# Side-chain substitutions in a nanobody directed at an IS110-like transposase domain

A tyrosine, set beside a proline in a loop, is the only aromatic residue at the site examined here, which is otherwise a largely polar surface of helix and loop. The target is a transposase IS110-like N-terminal domain-containing protein from Oscillospiraceae, and the binder was a nanobody of 121 residues. All structures were computed, and the effects on binding were judged from those models rather than measured.

Target sequence: MNPLYVGIDISSSSNVVYFMKPDGTKHSCFPVSNSLDGARLLSNRIVSAITSESLTDLIIGLEATSVYGDSLVCFLREDGNLAPYNKKIHSIPTRLKSSWMLT

Starting nanobody: QVQLVESGGGLVQAGGSLRLSCAASGFTVSTDNMYWYRQAPGKEREWVAAIYRDDDETRYADSVKGRFTISRDNAKNTVYLQMNSLKPEDTAVYYCNVYYQSGSDDGERYWGQGTQVTVSA

Residues are numbered sequentially along each chain, not by an antibody scheme. In the starting model, the nanobody's CDR1 and framework lay against target G80, A83, P84 and Y85. CDR2 reached the stretch from target T51 to D57, and CDR3 met the helix bearing V47 and S48, as well as N81. Each variant was compared with the parent sequence, meaning the best design up to that point.

## 1. R59→I and R109→L

With R59→I in CDR2 and R109→L in CDR3, the nanobody was predicted to bind far more weakly than the parent sequence. R59 had formed hydrogen bonds with target T56 and a salt bridge with D57, while R109 had hydrogen-bonded to target N81. Aliphatic side chains can do neither, and the variant could not be placed reliably on the target. The loss could not be assigned to either substitution alone.

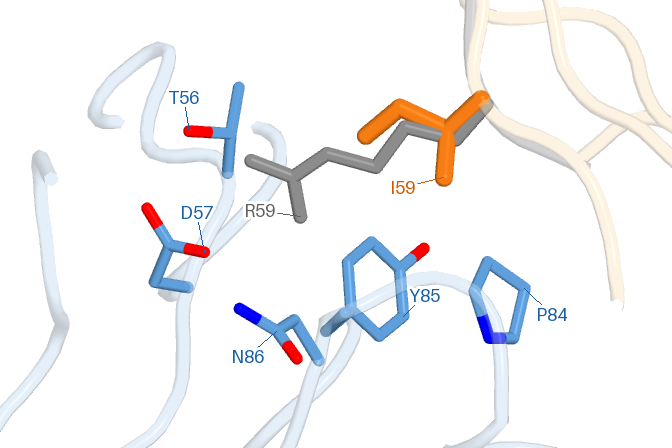
R59→I, overlaid on the earlier pose near target T56, D57 and P84, with the old side chain gray, the new one orange and target residues blue. Throughout, dashed lines are the polar contacts of just the one model drawn; the discussion ignores those that don't recur across predictions.

## 2. Y99→N

Introducing Y99→N into CDR3 sharply decreased the predicted affinity. The tyrosine had lain against V47, S48 and T51 on the target helix. Asparagine is shorter and more polar, and probably could not cover that surface, although no dependable model of the complex emerged to confirm this.

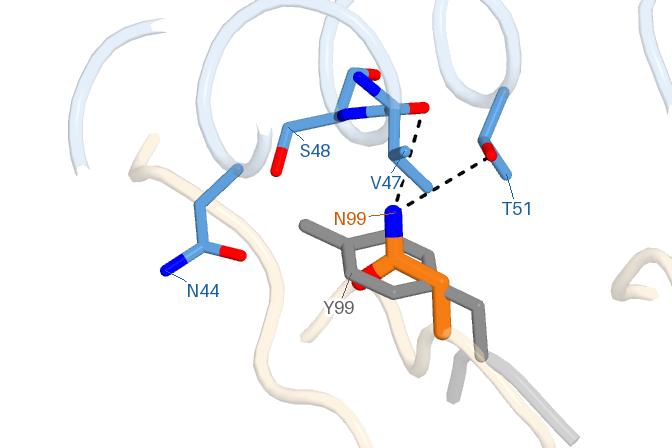
Y99→N beside target N44, V47, S48 and T51.

## 3. R109→W

For R109→W, the computed verdict was an improvement. Tryptophan exchanged the arginine's hydrogen bonds to target N81 for packing against both N81 and V47, suggesting that this spot suited a broad ring better than a flexible cation. Elsewhere, binder Y99 gained packing and hydrogen bonding with target N44, and binder D106 formed a salt bridge with target R45. This variant became the parent sequence.

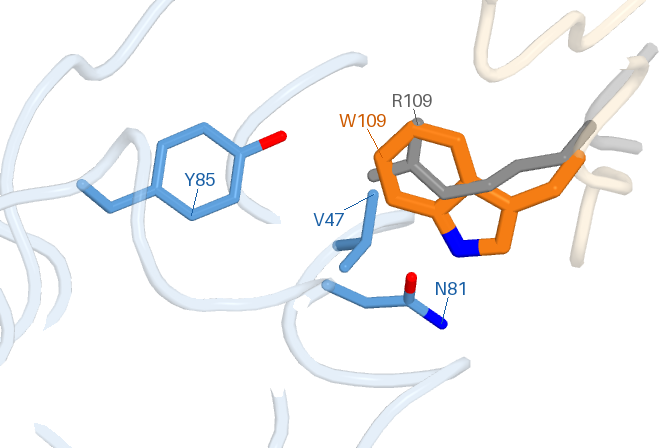
R109→W beside target V47, N81 and Y85.

## 4. S104→T

With S104→T installed in CDR3, the nanobody was predicted to be an equivalent binder. The serine had no stable contact with the target, and threonine only grazed target S48. An extra methyl group at the margin apparently mattered little, and serine was retained.

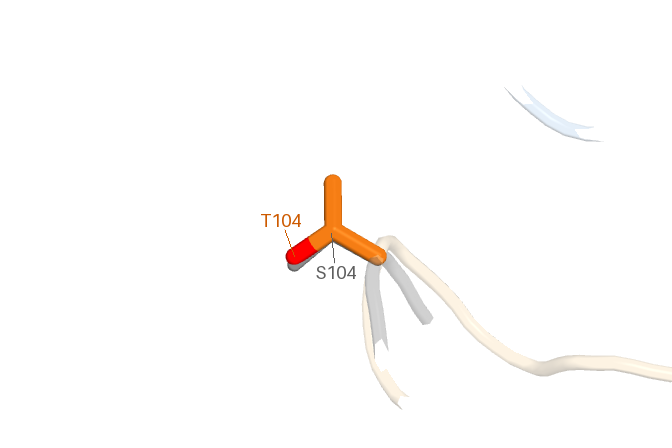
S104→T, with no target residue near enough to be drawn.

## 5. Q101→Y

With Q101→Y in CDR3, the modelled association deteriorated severely. Glutamine had hydrogen-bonded to target S48, whereas the tyrosine variant found no convincing binding position. A large, rigid ring may have been difficult to accommodate so close to the helix.

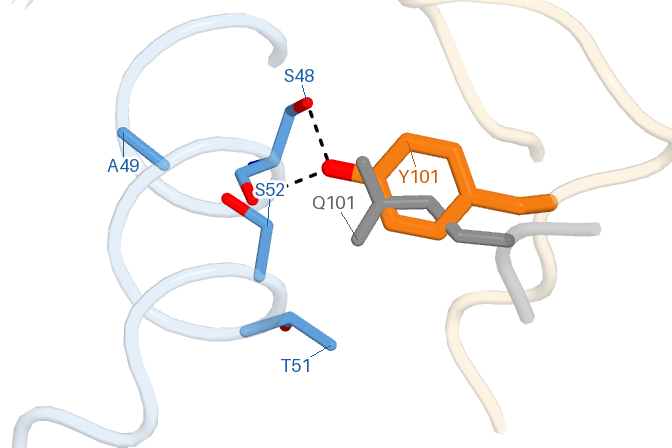
Q101→Y beside target S48, A49, T51 and S52.

## 6. Y52→F

Y52→F in CDR2 was predicted to leave the nanobody a much better binder. Phenylalanine kept the packing against target T56 and Y85 but gave up the hydrogen bond to the backbone of P84, while binder R59 picked up a hydrogen bond to T56. A partly buried hydroxyl must repay the cost of shedding water, and this one may not have done so, although the contacts hardly explained so large a gain. The substitution was carried forward.

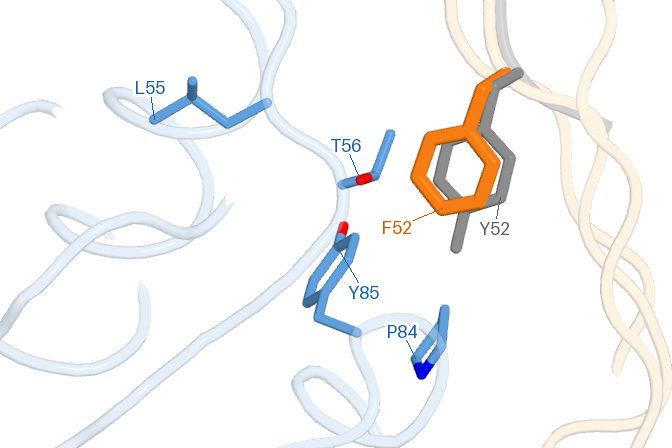
Y52→F beside target L55, T56, P84 and Y85.

## 7. D106→Y

The variant carrying D106→Y in CDR3 was expected to bind about as strongly as the parent sequence. The salt bridge with target R45 gave way to packing against the same arginine. Aromatic rings often lie favorably along arginine side chains, so one interaction plausibly compensated for the other. The parent sequence was unchanged.

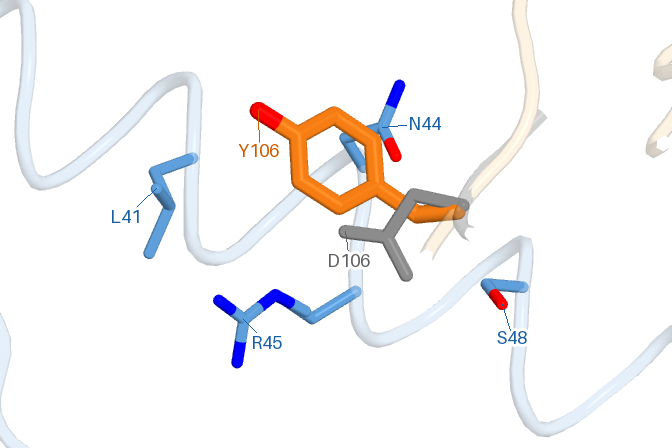
D106→Y beside target L41, N44, R45 and S48.

## 8. Y35→F and R59→K

Introducing Y35→F in CDR1 together with R59→K decreased the predicted affinity. F35 still packed against target P84 and Y85 but could not hydrogen-bond to Y85. K59 kept the salt bridge with target D57 and the bond to the T56 backbone, and it added packing on N86. However, it lost the arginine's other contacts with T56 and its bond to the P84 backbone. Binder E57 also came close to the like-charged target D57. Either conservative substitution could have been responsible.

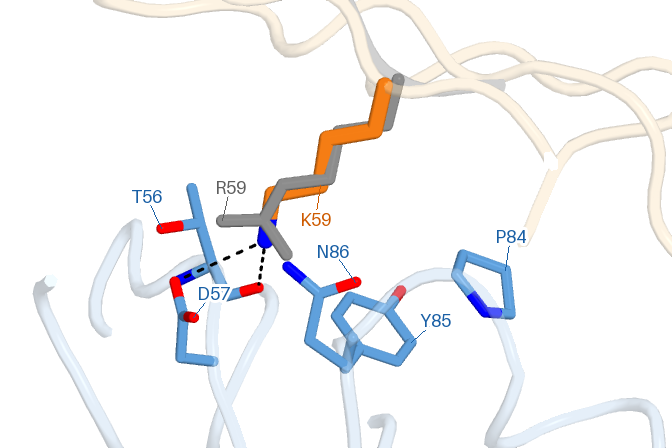
R59→K beside target T56, D57, P84 and N86.

## 9. D54→V

For D54→V in CDR2, the predicted verdict was essentially no change. The aspartate had hydrogen-bonded to target S54, and valine packed against that serine instead. The hydrogen bond thus appeared replaceable, but with no gain the substitution was not adopted.

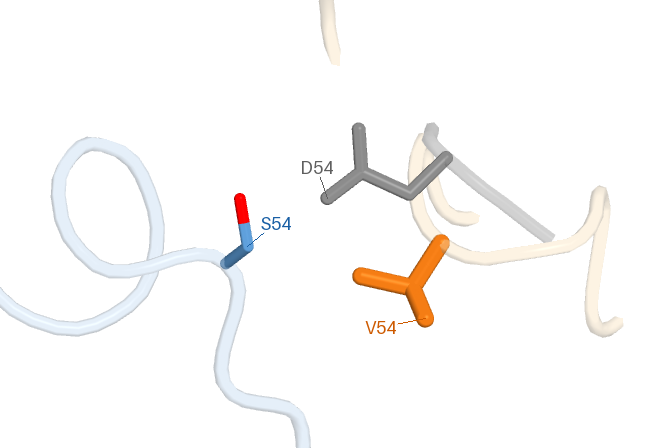
Binder D54→V beside target S54.

## 10. W109→E

With W109→E installed, the nanobody was predicted to be a greatly inferior binder. The indole that had covered target V47 and N81 was removed, and the complex could no longer be modelled with confidence. A carboxylate offers little nonpolar surface and would presumably be costly to bury against valine.

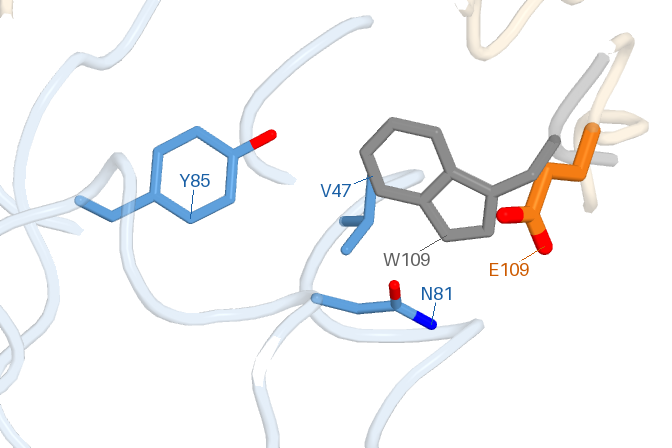
W109→E beside target V47, N81 and Y85.

## 11. Y35→H

With Y35→H, the computed association deteriorated. Histidine still packed against target P84, but both packing and hydrogen bonding with Y85 disappeared, and binder R59 lost a hydrogen bond to target T56. The smaller ring seemed unable to span the proline and tyrosine together.

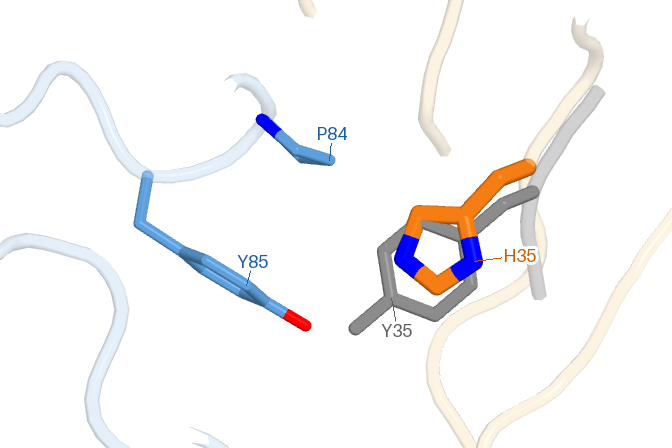
Y35→H beside target P84 and Y85.

## 12. D54→K and D106→Y

Together, D54→K and D106→Y were predicted to make the nanobody a better binder. K54 replaced the hydrogen bond to target S54 with packing and extended to target N2, while Y106 again lay against target R45. Binder R53 and Q101 gained packing on target S54 and S48, respectively. Against this, binder Y37 lost its packing on target G80, R59 lost a hydrogen bond to T56, and binder E57 approached target D57.

Because D106→Y alone had been neutral in the same parent sequence, the gain probably came from the long lysine side chain or from the combination. Both substitutions were carried forward.

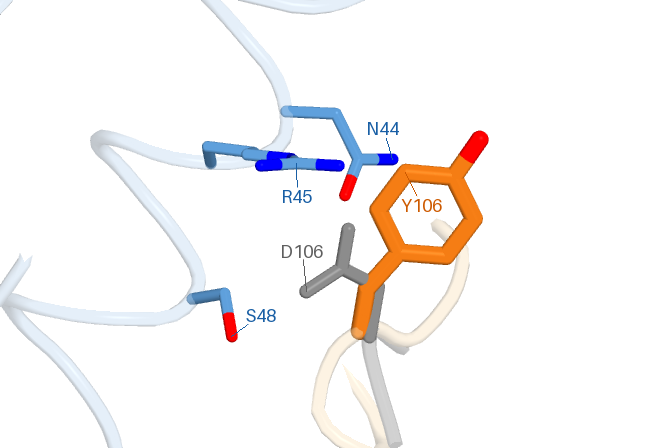
D106→Y beside target N44, R45 and S48.

## 13. N33→L

The variant carrying N33→L in CDR1 was predicted to bind far more weakly than the parent sequence. Asparagine had only brushed target I50, T51 and L55, and leucine made similarly faint contact with V47, T51 and Y85. The larger changes lay nearby, where binder Y35 left target Y85 for N81. Binder R53 also lost its packing on target S54, although Y37 regained packing on G80. Leucine may therefore have acted indirectly, by displacing its neighbors.

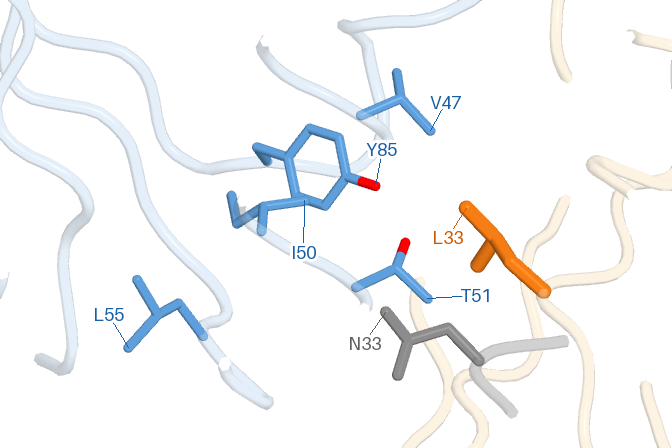
N33→L beside target V47, I50, T51, L55 and Y85.

## 14. W109→I

Introducing W109→I greatly decreased the predicted affinity. Isoleucine lost the contact with target V47 and scarcely reached N81. Hydrophobicity alone was evidently insufficient here, and the length and flat face of tryptophan were probably what allowed it to bridge these residues.

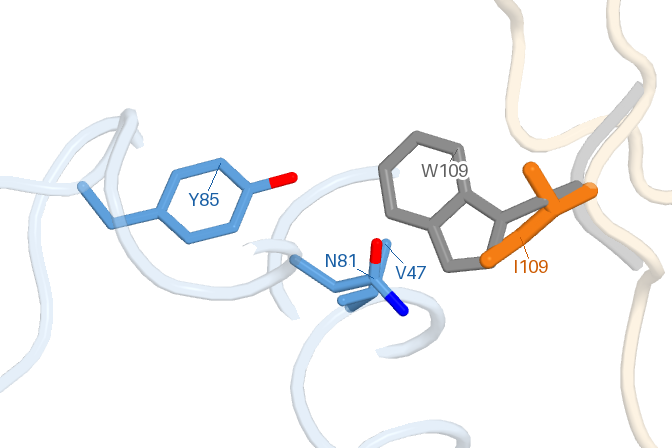
W109→I beside target V47, N81 and Y85.

## 15. Q101→L

For Q101→L, the computed verdict was no appreciable change. Leucine lost the hydrogen bond to target S48 but extended the packing from S48 to T51 and S52. This suggested that the earlier tyrosine had suffered from its size or shape more than from a missing amide. Glutamine was retained.

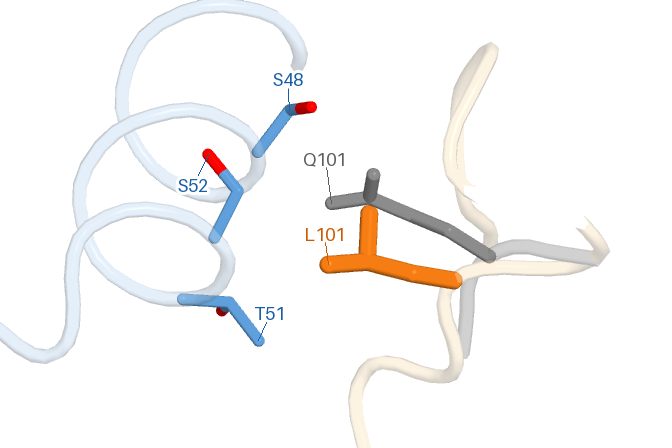
Q101→L beside target S48, T51 and S52.

## 16. Y99→F

With Y99→F installed, the nanobody was expected to be an equivalent binder. The ring still packed against target N44, V47 and S48, but its hydrogen bonding to N44 was gone. Binder D105 gained a salt bridge with target R45, and the backbone of binder Y106 bonded to S48, which may have offset that loss. Given the asparagine result, the ring seemed more important than the hydroxyl. The parent sequence kept its tyrosine.

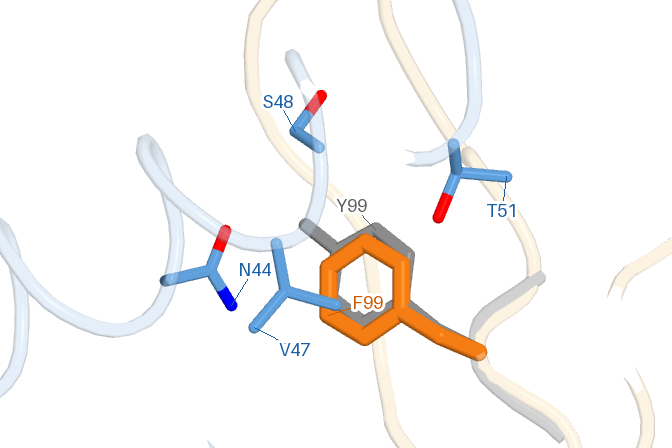
Y99→F beside target N44, V47, S48 and T51.

## 17. F52→R and Y99→M

With F52→R and Y99→M, the modelled association deteriorated sharply. The variant lacked both the ring resting on target T56 and Y85 and the ring covering N44, V47 and S48, and its placement on the target was uncertain. Flexible side chains may have reproduced this packing poorly, but their separate effects could not be resolved.

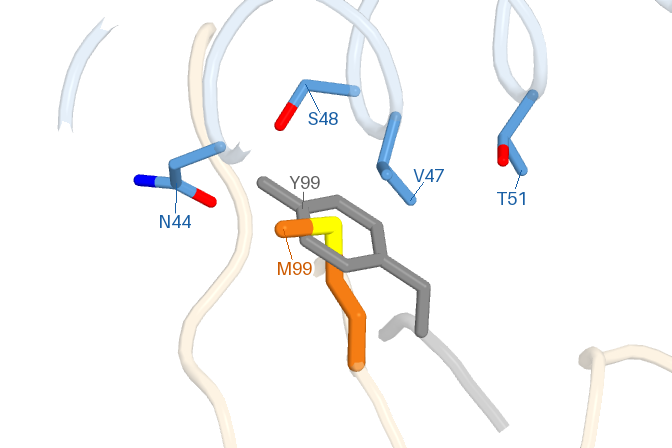
Y99→M beside target N44, V47, S48 and T51.

## The resulting design and the preferences of the site

The best design was variant 12, which differed from the starting nanobody by Y52→F, D54→K, D106→Y and R109→W. It was predicted to bind far better than the start, and its interface was modelled with confidence.

Final nanobody: QVQLVESGGGLVQAGGSLRLSCAASGFTVSTDNMYWYRQAPGKEREWVAAIFRKDDETRYADSVKGRFTISRDNAKNTVYLQMNSLKPEDTAVYYCNVYYQSGSDYGEWYWGQGTQVTVSA

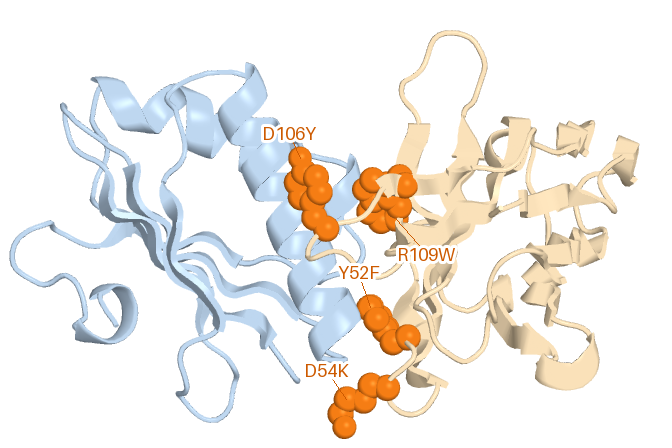
The whole final complex, with the target pale blue, the nanobody pale orange and the side chains that differ from the start as orange spheres.

The predictions favored aromatic packing on both the helix and the tyrosine-bearing loop of the target. Tryptophan was preferred at binder position 109, across target V47 and N81, and either tyrosine or phenylalanine served at 99, against N44, V47 and S48. Around target Y85, phenylalanine was favored at binder position 52, whereas tyrosine remained the best-supported choice at 35. Binder R59, facing target T56 and D57, appeared worth keeping, although it was never changed alone. Binder Y37, W47 and R53 also contributed contacts but were not varied.

Other binder positions were more permissive. Position 101 accepted glutamine or leucine, 104 serine or threonine, and 106 aspartate or tyrosine. Position 54 tolerated valine, and the best design paired lysine there with Y106. The predictions argued against glutamate or isoleucine at 109, asparagine at 99, histidine at 35, tyrosine at 101 and leucine at 33.